# Mutating a minibinder against a GYD domain

The starting design is an 86-residue minibinder that sits against a strand and a helix of its target, a GYD domain superfamily protein.

Target: MPYYVILSTLTDEGRETLKEKPERILEVNKEIEKMGVKIIQQYAVLGPYDFVNIVEAPDNITVMKMSVQLGSRGTVQLMTMPAIEVEELIKNLKQ

Starting design: GEAELRAAAAELAREARRIGVHSVEFRYENGEASLTITFYLDRRLSPEDMERLYDGLEAVDRAYERLHPGAAMVLEVRRAKSPSSQ

Structure prediction before any mutation:
Amino acid sequence: MPYYVILSTLTDEGRETLKEKPERILEVNKEIEKMGVKIIQQYAVLGPYDFVNIVEAPDNITVMKMSVQLGSRGTVQLMTMPAIEVEELIKNLKQ
Amino acid sequence: GEAELRAAAAELAREARRIGVHSVEFRYENGEASLTITFYLDRRLSPEDMERLYDGLEAVDRAYERLHPGAAMVLEVRRAKSPSSQ
């Protein structure tokens, strides 16, 4: 299954939601997985982004649908990038 | 090819505007074969309107893959800032 890296930032509304109900993160994770996107690793980070997610999905359209659906809620902004393992990149370049 | 990609991108932009997406940006880097699509949203979209965006995204994704086999797009979804709120 293809991998994707998702960098996200909370909006002002999203920050207010998490102050009130931090476990909402886990609820959103369940919603993401119901859409067919498996969360492999998830980190809260400091800097220009708030979260980093490594996910698997069966195809591009599946992860794109998830990204639009979450982003349309107004609590989070997302950048969704296709990803490959570094070993795969090295293999492709040596051909 | 490239004409197919341009047509798909133009159609996605028209459909997005029709359903009330604030704006859509396309960034295509010549020589690197990299495409980024950015949606700027200022409100929640209905499930029906989101399906229209999905169809358009799928069409662009297919056209881009034909032009650059094995490539995939970067998708950004961001909150729009209203121009009238400046």
């Amino acid at each position: 299954m293809p991998y994707y890296v998702i960098l996200s930032t909370l909006t002002d509304e999203g920050r207010e939601t998490l102050k009130e109900k931090p476990e909402r993160i886990l609820e959103v994770n369940k919603e993401i997985e119901k859409m067919g996107v498996k969360i492999i690793q998830q980190y809260a980070v400091l800097g220009p982004y708030d979260f980093v997610n490594i996910v698997e999905a069966p195809d591009n359209i599946t992860v794109m649908k998830m990204s639009v659906q979450l982003g349309s809620r107004g609590t989070v902004q997302l950048m969704t990038m296709p990803a490959i393992e570094v070993e795969e990149l090295i293999k492709n370049l040596k051909q | 090819g490239e004409a197919e990609l341009r047509a798909a991108a133009a159609e996605l932009a028209r459909e997005a505007r029709r359903i009330g997406v604030h704006s859509v940006e396309f960034r295509y880097e010549n020589g690197e074969a990299s495409l980024t699509i950015t949606f700027y949203l200022d409100r929640r979209l209905s499930p029906e309107d989101m399906e229209r965006l999905y169809d358009g995204l799928e069409a662009v994704d297919r056209a881009y893959e034909r032009l650059h086999p094995g490539a995939a797009m970067v998708l950004e979804v961001r909150r729009a800032k209203s121009p009238s709120s400046q």

Binder strand 3 pairs with the target strand, Leu75 and Val77 making backbone hydrogen bonds to target Thr80 and Leu78. Binder helix 2 and strand 2 cover the target helix running from Asn60 to Arg73. All structures and outcomes here come from computed predictions, not measurements.

## Step 1: Ile19→Val, Met50→Phe, Gly56→Ile, Ala72→Gly

Engineered into the starting design, these mutations tighten predicted binding. In helix 2, Met50 touches target Val68 and Gln69, whereas Phe50 lays its ring against Val68 and Ser72. Binder Leu45 also gains a backbone hydrogen bond to that serine. Loop residue Gly72 only grazes target Pro82, and positions 19 and 56 make no lasting contact. The ring may help, but its share is not isolated. All four carry forward as the current lead.

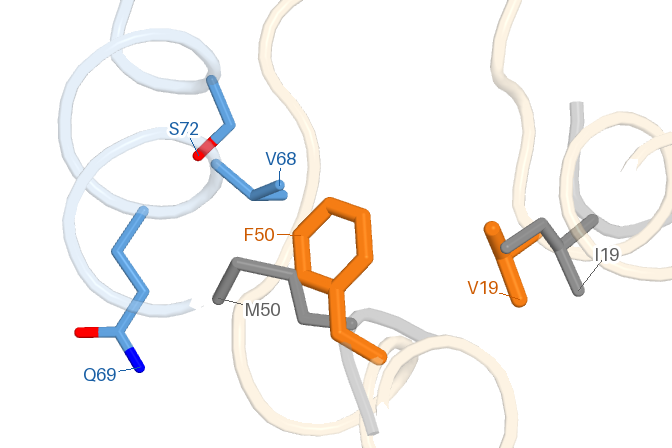
Met50→Phe and Ile19→Val, with old side chains gray, new ones orange, and target Val68, Gln69 and Ser72 blue. Dashes in these pictures mark polar contacts in a single prediction; the description keeps to bonds found in a majority of the models.

## Step 2: Arg44→Asp, Leu57→Met, Val77→Thr

The thing to know about this trio is that it greatly weakens the predicted interaction. Loop residue Arg44 hydrogen-bonds to the backbone of target Arg73; aspartate loses that bond and puts negative charge near target Glu13. Thr77 keeps the strand pairing but brings a hydroxyl beside nonpolar target Val68, while Met57 loses target Ile61. Any of these could contribute.

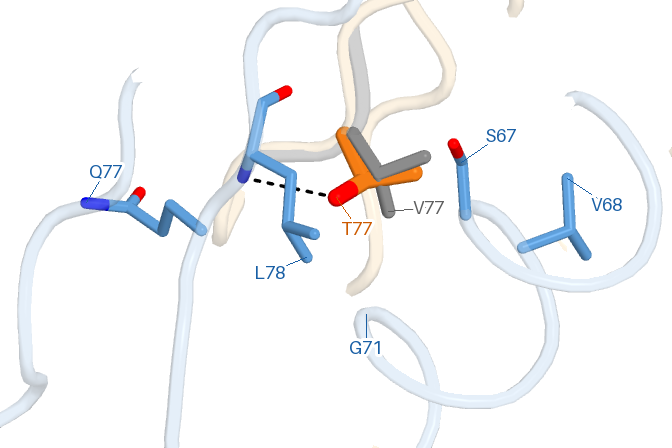
Val77→Thr with target Val68, Gly71 and Leu78.

## Step 3: Phe50→Met, Asp61→Gln, Val74→Thr

This set is likely a setback for predicted binding. Met50 gives up target Ser72, and binder Leu45 loses its bond there. Thr74 only brushes target Met79 and Met81, which valine rests against. Gln61 retains the hydrogen bond to target Asn60 and reaches further, but its added contacts do not rescue the set.

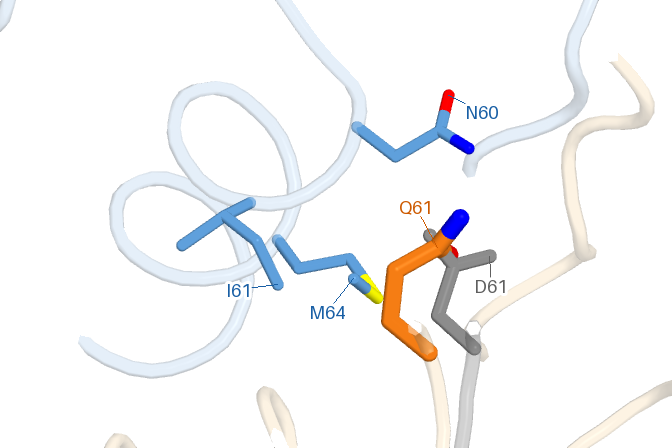
Asp61→Gln with target Asn60, Ile61 and Met64.

## Step 4: Ala7→Arg, Phe39→Leu, Met73→Pro

The computed effect on binding is favorable, and all three join the current lead. The contacts do not explain why: Leu39 eases away from target Val68, Pro73 from target Met64, and Arg7 has no steady partner, though binder Val77 regains target Ser67. Proline restricts backbone motion, so it may steady the loop entering strand 3.

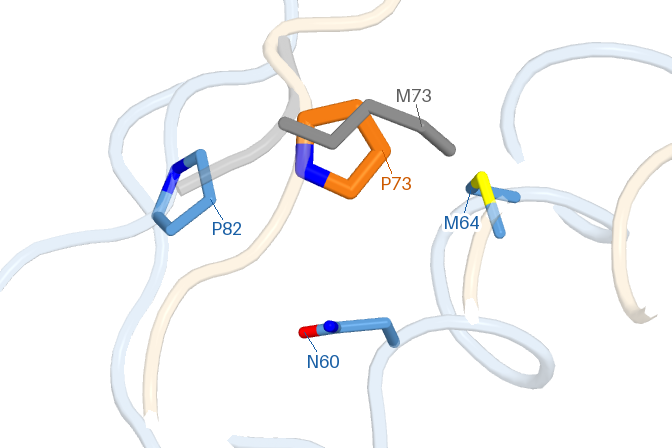
Met73→Pro with target Asn60, Met64 and Pro82.

## Step 5: Leu57→Val, Asp61→Asn, Gly72→Gln

The modeled complex suggests that these mutations loosen binding sharply versus the current lead. Asn61 loses the hydrogen bond that Asp61 makes to target Asn60, and Gln72 takes it up instead. Val57 settles against target Met64. A bond from the loop may be a poor substitute for one from helix 2, and valine is also less suited to helices than leucine.

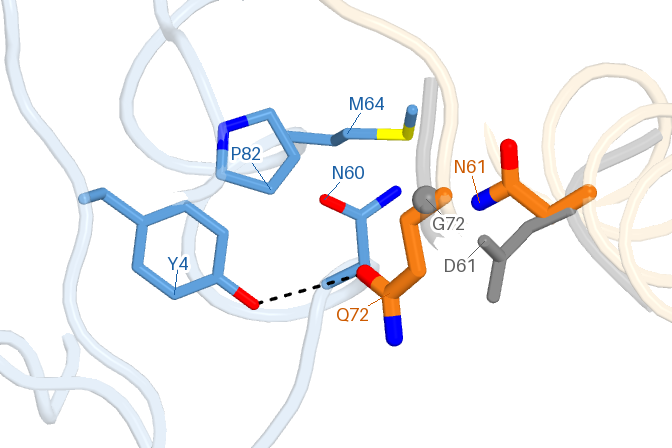
Asp61→Asn and Gly72→Gln with target Asn60, Met64 and Pro82.

## Step 6: Leu41→Ile, Tyr54→Asn, Leu75→Tyr, Arg78→Leu

Built into the current lead, these mutations greatly loosen predicted binding. Tyr54 spans target Lys65 and Val68 and hydrogen-bonds to Gln69; the short asparagine reaches only Lys65. The other three keep their partners, although Tyr75 may be too bulky beside target Met64.

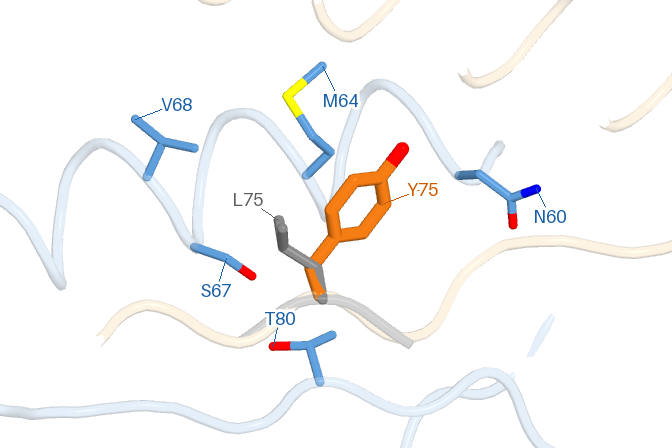
Leu75→Tyr with target Met64 and Thr80.

## Step 7: Leu57→Ile, Pro73→Ile, Arg78→Ile

These isoleucines severely weaken the predicted interaction. The binder can no longer be placed reliably, so there are no new contacts to interpret. Branching close to the backbone in helix 2, or losing the loop proline, might be responsible.

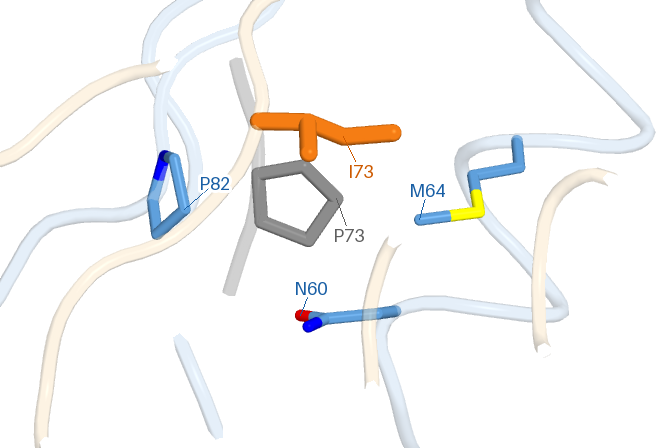
Pro73→Ile with target Asn60, Met64 and Pro82.

## Step 8: Leu41→Glu

Leu41→Glu is predicted to be a wash. This strand 2 position loses its contact with target Ser72, but binder Leu39 takes it over, perhaps compensating. The current lead keeps leucine.

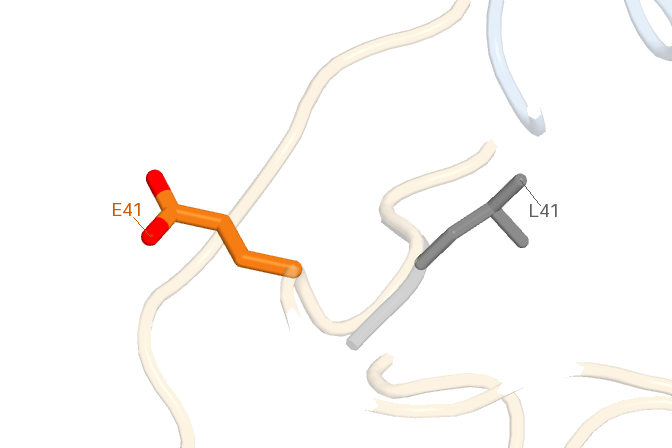
Leu41→Glu, with the old binder laid onto the new pose and no target residue near enough to draw.

## Step 9: Phe50→Ala, Asp61→Lys, Glu76→Ile

The computed effect on binding is strongly unfavorable, and no trustworthy arrangement of the complex emerges. Alanine removes the ring covering target Val68, Gln69 and Ser72, lysine reverses the charge beside target Asn60, and isoleucine replaces a partner of target Met79. Disturbing helix 2 in both places is a plausible cause.

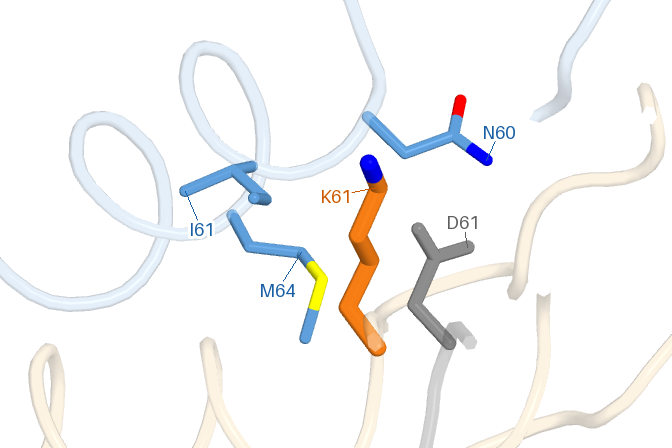
Asp61→Lys with target Asn60, Ile61 and Met64.

## Step 10: Leu41→Phe

The modeled complex suggests that Leu41→Phe tightens binding. Leucine touches only target Ser72, while the larger ring also reaches Val68, probably burying more nonpolar surface. Binder Arg79 additionally meets target Thr11. Because this mutation comes alone, it earns the credit, and it joins the current lead.

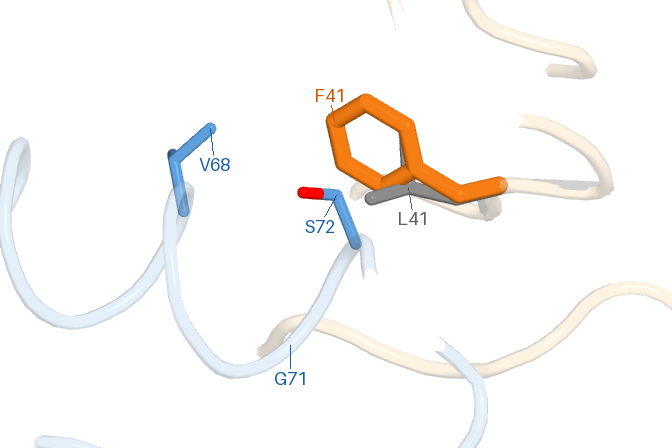
Leu41→Phe with target Val68, Gly71 and Ser72.

## Step 11: Phe41→Ser, Leu57→Trp, Leu75→Tyr

Introduced together, these mutations loosen predicted binding by a wide margin. Ser41 abandons target Val68 and Ser72. Trp57 and Tyr75 both press on target Met64, possibly crowding it, while binder Asp61 loses contact with that methionine and binder Tyr54 loses its hydrogen bond.

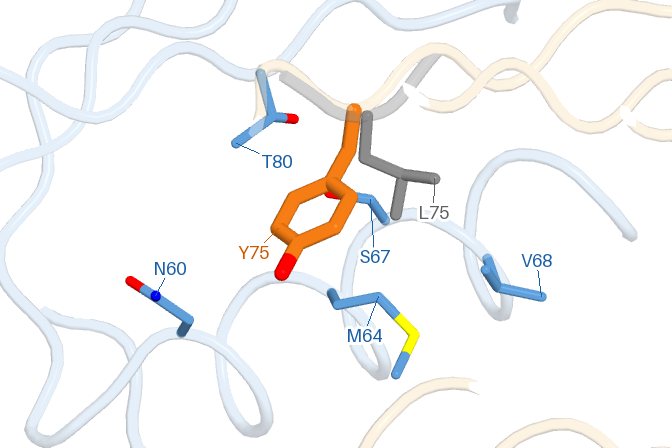
Leu75→Tyr with target Met64, Val68 and Thr80.

## Step 12: Arg44→Leu

The thing to know about Arg44→Leu is that it leaves the predicted interaction essentially alone. Leucine keeps the contact with target Arg73 and adds Ser72, suggesting that this loop position needs no positive charge. The mutation is not retained.

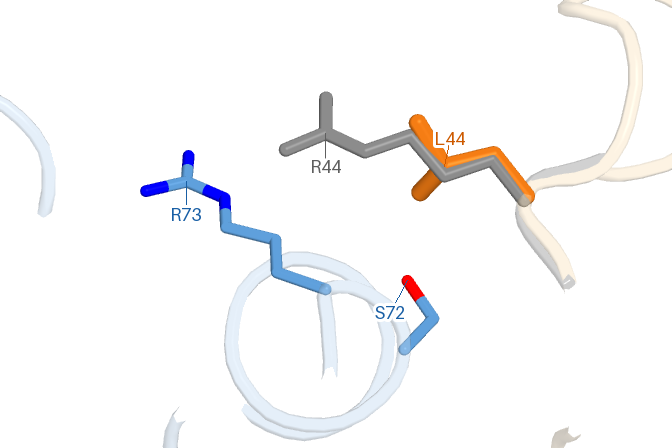
Arg44→Leu with target Ser72 and Arg73.

## Step 13: Glu76→Ser

For predicted binding, Glu76→Ser is likely a wash. Glutamate lies against target Met79, while serine just skims it and Leu78. That side-chain contact seems to contribute little, and the current lead stands.

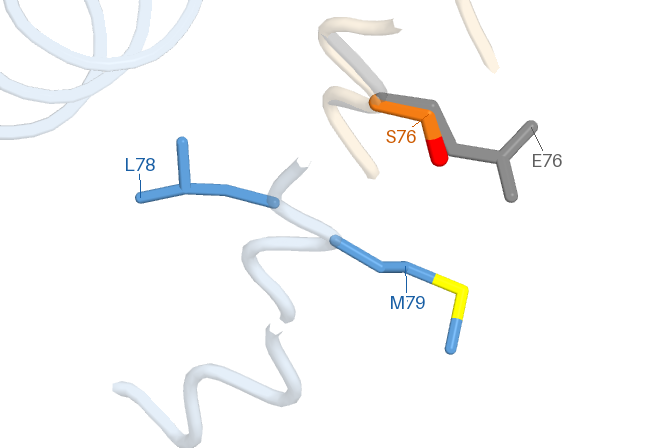
Glu76→Ser with target Leu78 and Met79.

## Step 14: Val74→Thr

The computed effect on binding is roughly null, so valine stays. Similarly shaped threonine keeps target Met79 and Met81, and binder Arg79 gains a salt bridge to target Glu13 without net benefit. This suggests that the loss in step 3 owes more to the other mutations, although the surrounding sequence differs.

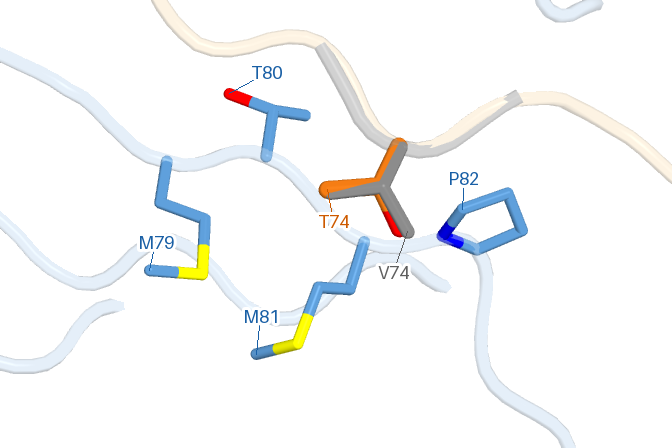
Val74→Thr with target Met79 and Met81.

## Step 15: Phe50→Leu, Tyr54→Phe, Ser84→Ala

The modeled complex suggests that binding hardly changes, and none of these is kept. Phe54 loses the hydrogen bond to target Gln69 yet still covers it, Lys65 and Val68, so the ring probably matters more than the hydroxyl. Leu50 makes only glancing contact with target Val68 and Ser72, and position 84 stays uninvolved. Binder Arg79 again pairs with target Glu13.

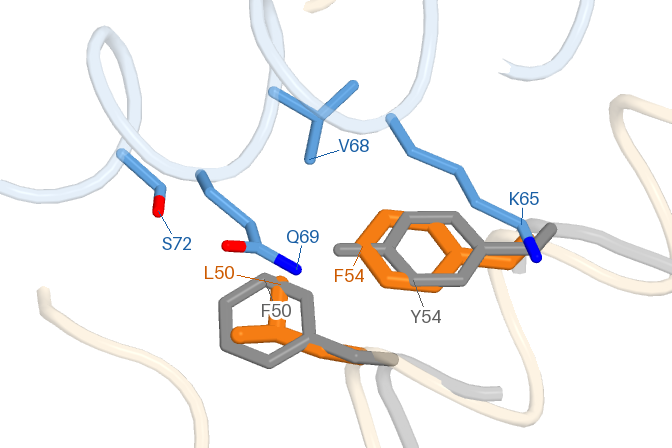
Tyr54→Phe and Phe50→Leu with target Lys65, Val68, Gln69 and Ser72.

## Step 16: Arg44→Asp, Tyr54→Leu, Ala71→Thr, Arg79→Val

Engineered into the current lead, these mutations loosen predicted binding. Leu54 loses target Val68 and Gln69, Asp44 draws back from target Arg73, and Val79 cannot make arginine's hydrogen bond to the backbone of target Gly74. Thr71, like alanine, merely grazes target Asn60. The missing ring echoes step 6, and the aspartate step 2, but neither is isolated.

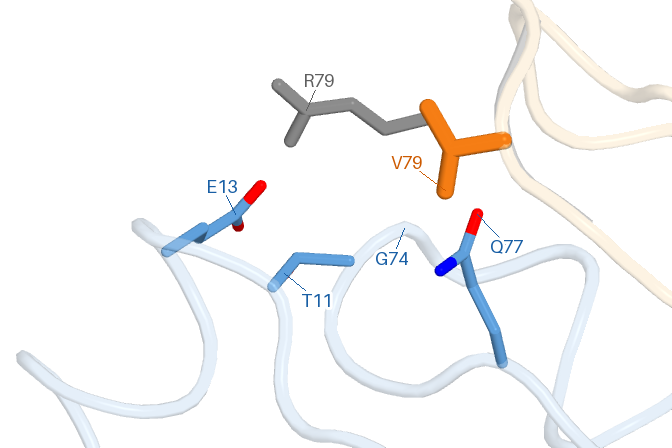
Arg79→Val with target Thr11, Glu13, Gly74 and Gln77.

## The final design

The best design comes from step 10 and is predicted to bind far better than the start, with a confidently modeled interface. It carries Ala7→Arg, Ile19→Val, Phe39→Leu, Leu41→Phe, Met50→Phe, Gly56→Ile, Ala72→Gly and Met73→Pro.

Final design: GEAELRRAAAELAREARRVGVHSVEFRYENGEASLTITLYFDRRLSPEDFERLYDILEAVDRAYERLHPGAGPVLEVRRAKSPSSQ

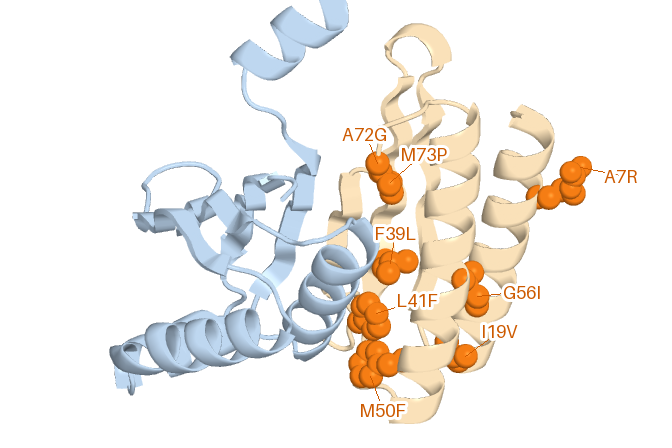
The final complex, with the target pale blue, the binder pale orange, and side chains that differ from the start as orange spheres.

## What this target wants

The predictions favor aromatic cover around target Val68 from binder positions 41, 50 and 54. Phe41 has the clearest support. Position 54 appears to want a ring, with or without a hydroxyl, while position 50 tolerates leucine in the combination tried.

They also favor keeping the strand pairing through binder Leu75 and Val77, along with the hydrogen bonds from Asp61 to target Asn60 and from Arg79 to target Gly74. The binder has some latitude elsewhere, accepting leucine at 44, threonine at 74 or serine at 76.

The predictions disfavor designs with aspartate at binder position 44, tyrosine at 75, threonine at 77, or replacements for Leu57 or Asp61. Each of those appears only alongside other mutations, so treat them as cautions rather than established causes.